The target is an SCP2 domain-containing protein from Candidatus Lokiarchaeota archaeon.

Target sequence: MVKFEELQDEADKFAEEYKIALNENTNYEEAAKDWGVEQEGGMIYYMEHTGEIEEDIRLWLDLKGGKCLDAKILRPGEEPPREPILSLSAPMPIWKALAFKELDPITALMQNKLRVGGDMGLAMRYSKAALELANSTEQTDRTVLTKYNLE

Starting minibinder, 63 residues: SSEKEKRRAFKVALIGMYLEAELESRAEKKGIDPEKDPDAYNEILKALKEYGKRLIKEVDANQ

The predicted pose of the binder on its target:
């Protein structure tokens, strides 16, 4: 079994590179320019543990005005700095399939393999921004998704 | 319920936006101007509408 401390550095690297990719994604910036300005914009990704991984990997994203102000892997028992307005949840094999384009995000959402929680009215109004959040994983080191046995 | 209806509306909106972007991308890659070659443009549109129907069936089947 792989403890959180053993994968922490790979998860932190994923988060930092994802933040950079989002801040370089001009399509995301345009689509999300009003996000988090008049309401909470913080989001959380749940990479639900499978196989030899013992704990979920939770990525907190501080999103505002088309920028990612912070991307932090929450430590076991740590709460996000603020209550997230939206969440994206999937098992780690699904996150891996999304990151390597073996499963497109639209299909994953339609099949409930990737699940959205929270304020669905907000999610609907920012659908284009949501797709650009998924597209930004291509620029990210994905070792945390490939190094371990997820079966 | 209202929550179930909101989740469906979100997924349908995503499908619509995705298909609109894909239509524009495919037409651009093939050099198709809808004003000059509406039949070629409509062939792409027809294929994407059929794909959209399949995606909506998946939404409803997984609700």
């Amino acid at each position: 079994m792989v403890k959180f401390e053993e994968l922490q550095d790979e998860a932190d690297k994923f988060a930092e590179e994802y933040k950079i990719a989002l801040n370089e994604n001009t399509n995301y910036e345009e689509a999300a320019k009003d996000w988090g300005v008049e309401q909470e914009g913080g989001m959380i990704y749940y990479m639900e543990h499978t196989g030899e991984i013992e704990e979920d990997i939770r990525l907190w994203l501080d999103l505002k005005g088309g920028k990612c102000l912070d991307a932090k892997i929450l430590r076991p028992g740590e709460e996000p700095p603020r209550e997230p307005i939206l969440s994206l949840s999937a098992p780690m094999p699904i996150w891996k399939a999304l990151a390597f384009k073996e499963l497109d995000p639209i299909t994953a959402l339609m099949q409930n393999k990737l699940r959205v929680g929270g304020d669905m009215g907000l999610a609907m109004r920012y659908s284009k921004a949501a797709l650009e959040l998924a597209n930004s994983t291509e620029q990210t080191d994905r070792t945390v998704l490939t190094k371990y046995n997820l079966e | 319920s209202s929550e179930k209806e909101k989740r469906r509306a979100f997924k349908v909106a995503l499908i619509g936006m995705y298909l609109e972007a894909e239509l524009e991308s495919r037409a651009e890659k093939k050099g198709i101007d809808p004003e000059k070659d509406p039949d070629a443009y409509n062939e792409i549109l027809k294929a994407l509408k059929e794909y959209g129907k399949r995606l909506i069936k998946e939404v409803d089947a997984n609700q």

All structures and outcomes here are computed predictions, and none has been tested by experiment.

## Variant 1: Met17Pro

Under Met17Pro, predicted binding to the target is far better. The starting design cannot be placed on the target with confidence, whereas this variant can. The new proline, in the binder's first helix, only grazes target Ser127, so direct contact does not explain the gain. A compact side chain may let the helix approach where the long methionine would not, or the proline may reshape the helix favorably. The mutation is kept, and this design becomes the baseline.

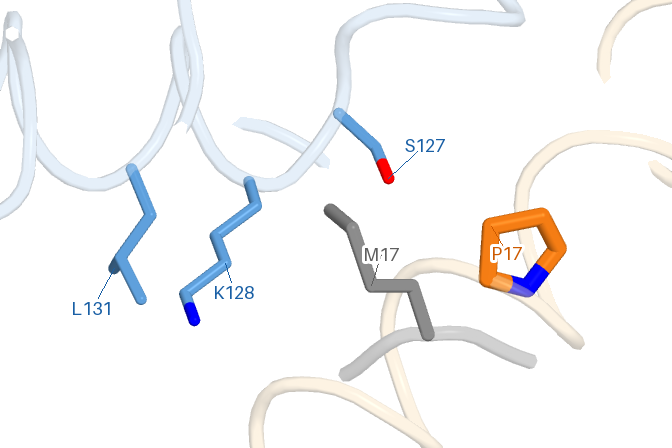
Binder mutation Met17Pro, with the old side chain in gray, the new one in orange, and target Ser127, Lys128 and Leu131 in blue. The close-ups each come from a single predicted structure, whose polar contacts are dashed; the discussion ignores those that don't recur across predictions.

## Variant 2: Lys11Tyr

With Lys11Tyr in place, the target is predicted to be engaged less well than by the baseline. Binder Lys11, in the first helix, lies against target Met110 and hydrogen-bonds to target Asn112. With tyrosine, no reliable binding mode emerges. Lysine offers a flexible hydrocarbon stem with a polar tip, a combination that a rigid ring probably cannot reproduce here. The baseline stands.

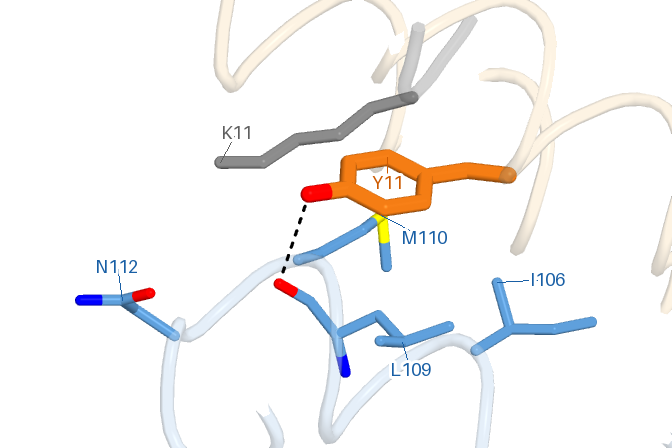
Binder mutation Lys11Tyr with target Ile106, Leu109, Met110 and Asn112.

## Variant 3: Leu14Ala

Leu14Ala: essentially no change in predicted binding. Binder Leu14, in the first helix, only brushes target Ile106, Leu109 and Met124, and alanine keeps the light contacts with Ile106 and Met124. Binder Phe10 and Lys11 now pack against target Leu109, which may make up for the lost bulk, while binder Lys29 comes near the like charge of target Lys101. The mutation is not carried forward.

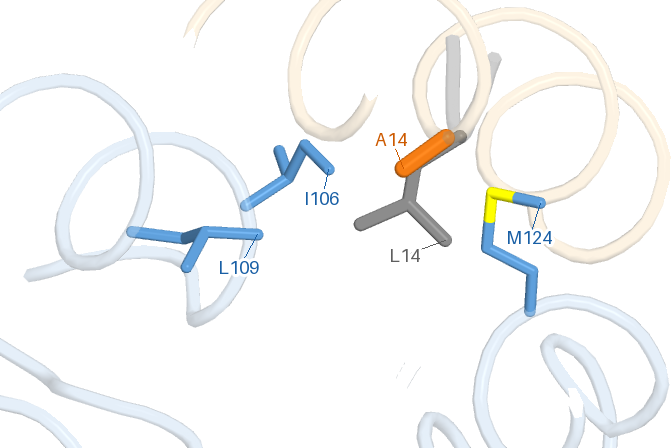
Binder mutation Leu14Ala with target Ile106, Leu109 and Met124.

## Variant 4: Arg7Asp

The charge reversal Arg7Asp, in the binder's first helix, strengthens predicted binding. Arginine rests against target Met120, whereas aspartate makes no lasting contact with the target. Elsewhere, binder Leu55 gains packing against target Thr107, and binder Ile15 loosens from target Met110. These contacts do not clearly explain the gain, though removing a long, positive side chain may let the binder seat itself better. Arg7Asp joins Met17Pro in the baseline.

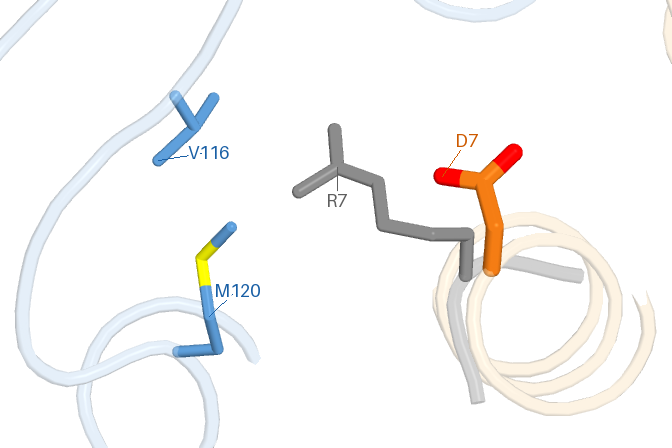
Binder mutation Arg7Asp with target Val116 and Met120.

## Variant 5: Pro17Leu

The Pro17Leu variant is compared with the baseline, and its predicted binding is worse. Where proline only skims target Ser127, leucine packs against target Met124. Binder Leu14 shifts from that methionine to target Ile106, binder Tyr51 loses its packing on that isoleucine, and binder Ile15 regains its hold on target Met110. A larger residue here seems to disturb the neighboring contacts, consistent with the poor showing of the original methionine. Proline stays.

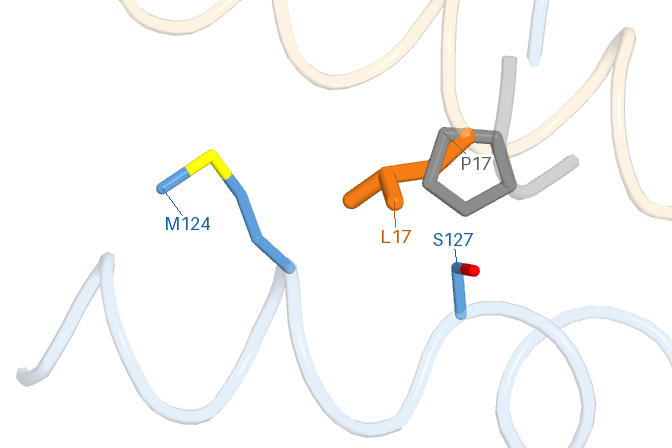
Binder mutation Pro17Leu with target Met124 and Ser127.

## Variant 6: Ile15Ala

Under Ile15Ala, modelled binding is far worse. Binder Ile15, in the first helix, has only a glancing contact with target Met110, yet with alanine the binder can no longer be placed reliably. So slight a contact does not account for the loss. Isoleucine may instead help support the binder's own fold, and it is retained.

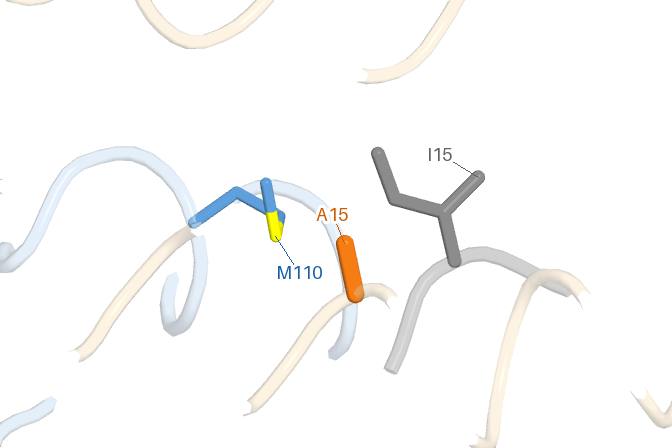
Binder mutation Ile15Ala with target Met110.

## Variant 7: Lys11Leu

With Lys11Leu in place, predicted engagement of the target is far poorer than the baseline's. The complex has no well-defined arrangement. Leucine could in principle replace the lysine's nonpolar contact with target Met110, but it is shorter and its side chain cannot hydrogen-bond to target Asn112. Hydrophobicity alone appears insufficient, and the mutation is dropped.

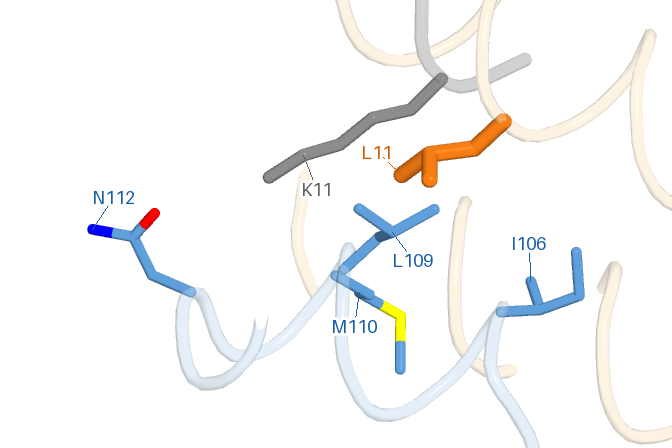
Binder mutation Lys11Leu with target Ile106, Leu109, Met110 and Asn112.

## Variant 8: Glu22Pro

Glu22Pro: a far worse binder, by prediction. Binder Glu22, in the first helix, just reaches target Leu131, and with proline the binder's placement becomes uncertain. Since there is little contact to lose, the backbone is the likelier cause. Proline lacks the amide hydrogen that helical bonding needs, and although it is favored at binder position 17, a second one in the same helix may distort it too much. The baseline is unchanged.

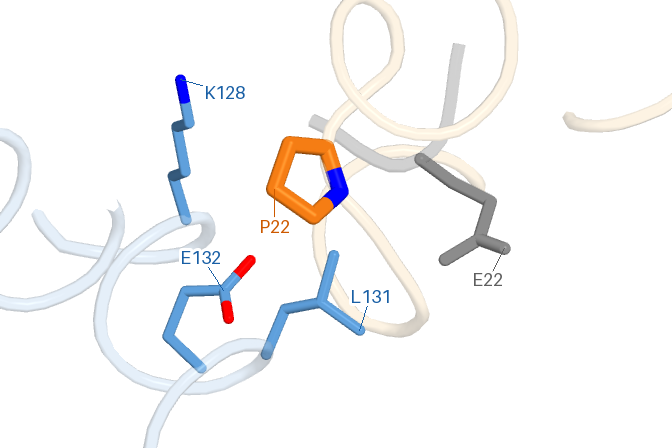
The Glu22Pro variant laid onto the earlier design's pose, with target Lys128, Leu131 and Glu132.

## Variant 9: Lys11Phe

The aromatic substitution Lys11Phe in the binder greatly weakens predicted binding. The lysine's contacts with target Met110 and Asn112 give way to a complex that cannot be modelled with confidence. Phenylalanine has no polar tip to offer the asparagine and, like tyrosine, is probably too rigid to follow the lysine's path. It is not kept.

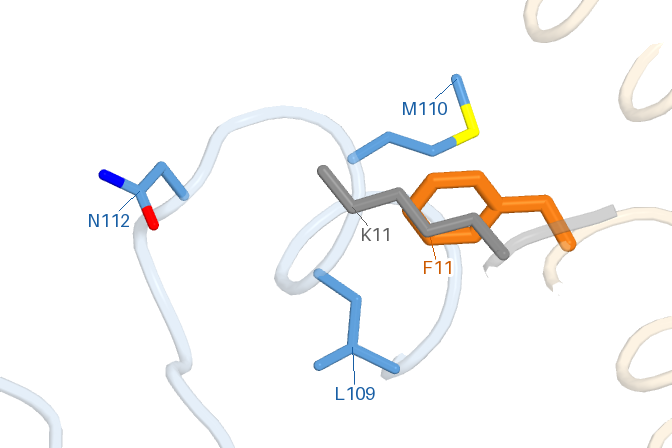
Binder mutation Lys11Phe with target Leu109, Met110 and Asn112.

## Variant 10: Glu58Gly

Set against the baseline, the Glu58Gly variant is predicted to bind worse. Binder Glu58, in the second helix, both hydrogen-bonds to and packs against target Gln111. Glycine loses both interactions and makes only faint contact with target Met110. The missing side chain is the likely cause, and glycine's flexibility may also loosen the helix. Glutamate stays.

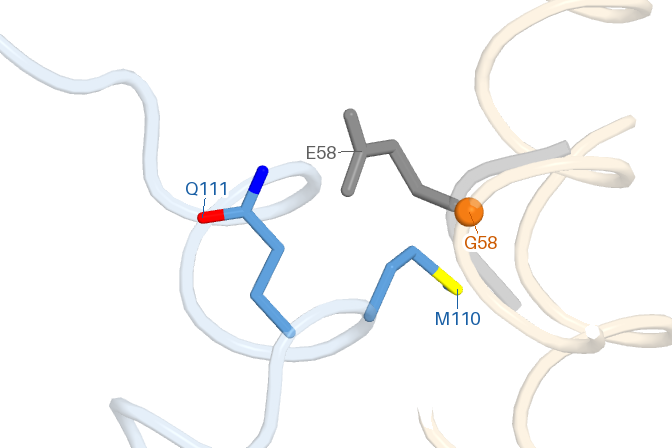
Binder mutation Glu58Gly with target Met110 and Gln111.

## Variant 11: Lys11Asn

Under Lys11Asn, computed binding is far worse. No dependable binding mode remains. Asparagine can form hydrogen bonds, but it is uncharged and probably too short to lie along target Met110 and still reach target Asn112. Polarity alone seems no more adequate than hydrophobicity alone, and the baseline keeps its lysine.

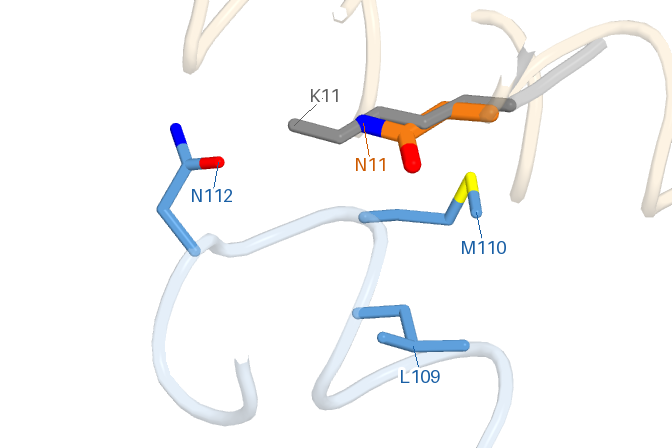
Binder mutation Lys11Asn with target Leu109, Met110 and Asn112.

## Variant 12: Asn62His

With Asn62His in place, the target is expected to be engaged about as well as by the baseline. At this position, near the end of the binder's second helix, either residue packs against target Gln111 and forms a backbone hydrogen bond with target Asn112. A bond involving the backbone may depend little on which side chain is present, which would explain the tolerance. The mutation is not adopted.

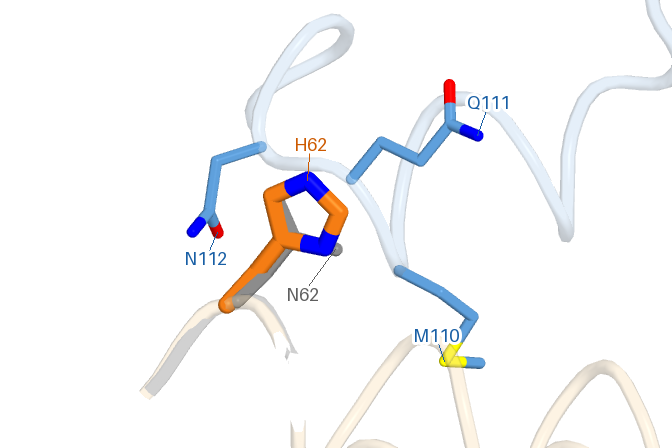
Binder mutation Asn62His with target Met110, Gln111 and Asn112.

## Variant 13: Lys11Trp

Lys11Trp: a much weaker predicted binder. Tryptophan packs against target Leu109 and Met110, but the hydrogen bond to target Asn112 is gone and the interface rearranges. Binder Tyr18 gains packing on target Asp104 and Pro105, and binder Glu22 forms a salt bridge with target Lys101. In the second helix, binder Tyr51 and Leu55 lose their packing on target Ile106, and the tyrosine also loses its hydrogen bond to target Thr107. The bulky ring appears to force a different seating, whose new contacts do not repay those lost. The baseline stands.

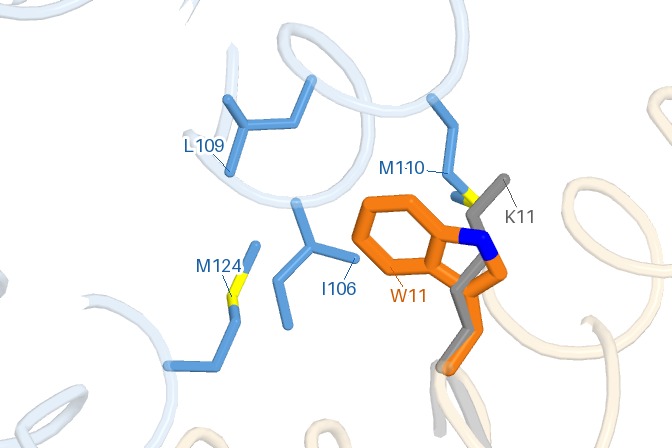
Binder mutation Lys11Trp, with the old binder laid onto the new pose beside target Ile106, Leu109, Met110 and Met124.

## Variant 14: Tyr18Phe

The conservative mutation Tyr18Phe, in the binder's first helix, leaves predicted binding about as it is. Both rings rest against target Ile106. This suggests that, in this baseline, the ring provides the useful contact and the hydroxyl adds little. Tyrosine is retained.

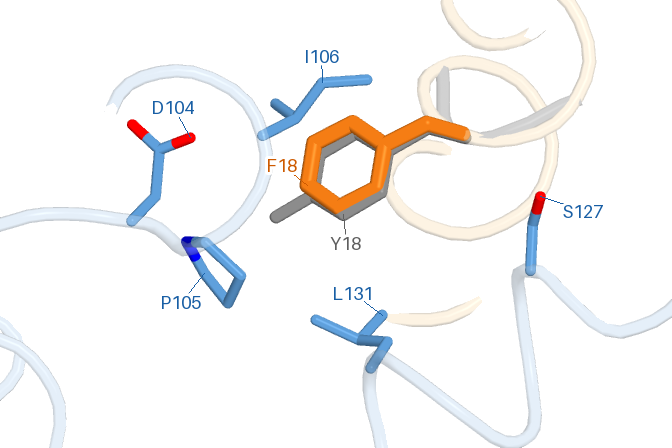
Binder mutation Tyr18Phe with target Asp104, Pro105, Ile106, Ser127 and Leu131.

## Variant 15: Glu22Leu

The Glu22Leu variant is weighed against the baseline, and its predicted binding is far better. Glutamate hardly meets target Leu131, whereas leucine packs against it. Binder Lys11 also gains packing on target Leu109, as does binder Tyr18 on target Asp104. A nonpolar side chain probably suits the target leucine better than a carboxylate, which is costly to remove from water, and unlike proline it favors a regular helix. Glu22Leu enters the baseline alongside Met17Pro and Arg7Asp.

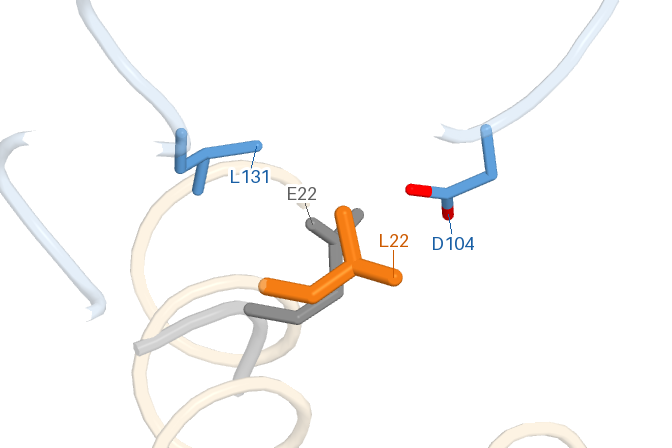
Binder mutation Glu22Leu with target Asp104 and Leu131.

## Variant 16: Lys11Trp on the Glu22Leu baseline

Under Lys11Trp, predicted binding is far worse than that of the updated baseline. Binder Lys11 now lies against both target Leu109 and Met110 while bonding to target Asn112. With tryptophan, the binder has no convincing position on the target. Better packing at binder position 22 apparently does not make the lysine dispensable, and the mutation is discarded.

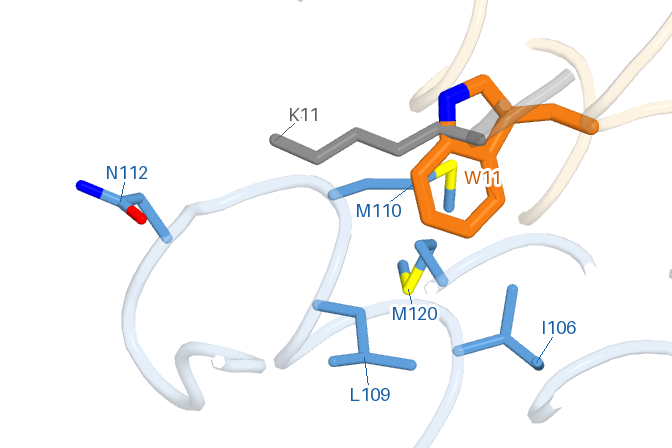
Binder mutation Lys11Trp with target Ile106, Leu109, Met110, Asn112 and Met120.

## Variant 17: Glu28Gln

With Glu28Gln in place, modelled engagement of the target roughly matches the baseline's. At this position in the binder's first helix, glutamate and glutamine each hydrogen-bond to target Asn27. The partner is neutral, so the bond presumably has no need of a negative charge. The baseline keeps glutamate.

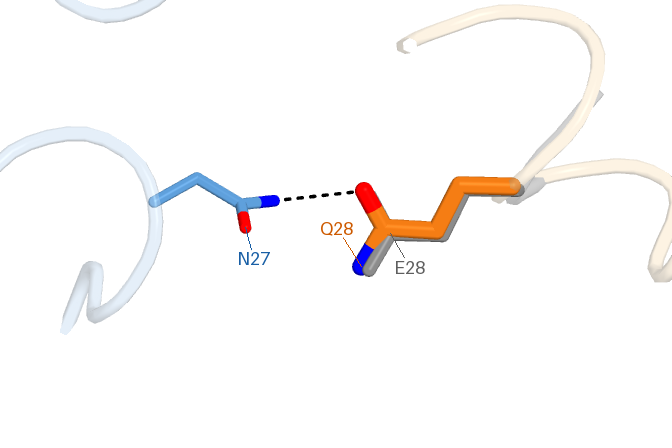
Binder mutation Glu28Gln with target Asn27.

## Variant 18: Tyr51Lys

Tyr51Lys: a worse binder, as computed. Binder Tyr51, in the second helix, hydrogen-bonds to target Asp104 and Thr107 and packs against target Asp104 and Ile106. Lysine keeps a bond to the threonine and forms a salt bridge with the aspartate, but the ring's packing disappears. Binder Tyr18 also loses its packing on target Asp104. The charge pair seems not to compensate for the lost aromatic surface, and tyrosine stays.

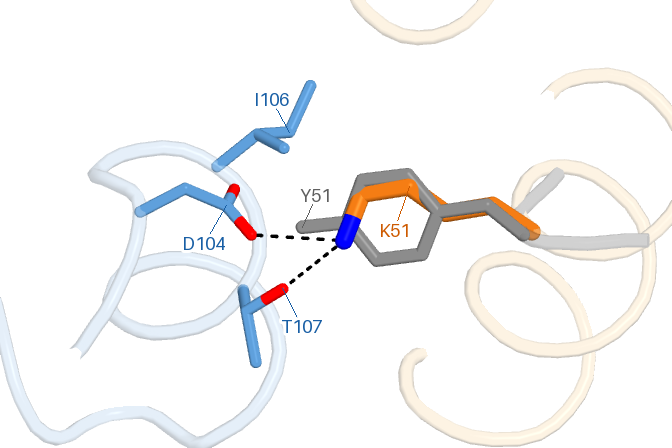
Binder mutation Tyr51Lys with target Asp104, Ile106 and Thr107.

## Final design

The best design of the series carries Arg7Asp, Met17Pro and Glu22Leu. It is predicted to bind far better than the start, with a confidently modelled interface.

Final sequence: SSEKEKDRAFKVALIGPYLEALLESRAEKKGIDPEKDPDAYNEILKALKEYGKRLIKEVDANQ

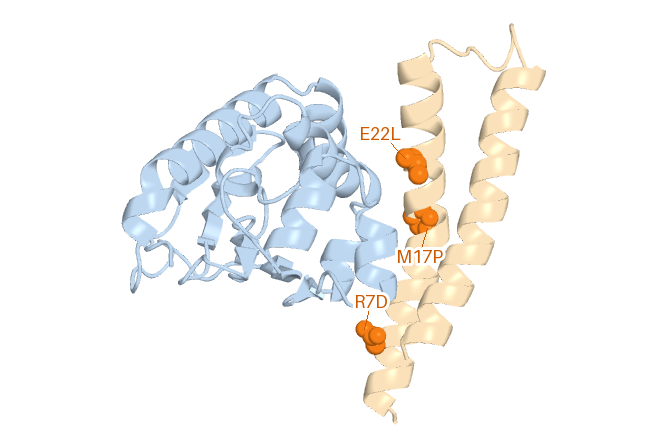
The whole final complex, with the target in pale blue, the binder in pale orange, and the side chains from Arg7Asp, Met17Pro and Glu22Leu as orange spheres.

## What the predictions favor

The predictions favor a binder whose two helices cover the target's nonpolar helical surface and hydrogen-bond to the polar residues beside it. On the first helix, binder position 11 calls for lysine, which packs against target Leu109 and Met110 and bonds to target Asn112. Binder position 22 favors a nonpolar, helix-forming residue such as leucine against target Leu131, and position 18 accepts either tyrosine or phenylalanine against target Ile106. Binder Phe10 and Leu14 cover target Met124, although alanine is tolerated at 14 in the baseline where it is tested. Proline at binder position 17, aspartate at 7 and isoleucine at 15 are preferred to the alternatives tried, despite little or no direct contact.

On the second helix, the predictions favor tyrosine at binder position 51, combining packing on target Ile106 with hydrogen bonds to target Asp104 and Thr107. Binder position 58 benefits from a side chain such as glutamate that can bond to target Gln111. Binder Leu55 and Val59 add nonpolar contacts, and binder Glu24 pairs with target Lys128, though no variant tests these three. Binder positions 28 and 62 tolerate polar replacements that preserve their contacts.

The changes to avoid in the binder are aromatic, purely aliphatic or short polar residues at position 11, methionine or leucine at 17, a return to arginine at 7, an added proline at 22, truncation at 15 or 58, and trading the ring at 51 for a salt bridge. A new contact at the mutated position does not ensure better predicted binding, particularly when contacts elsewhere are lost with it.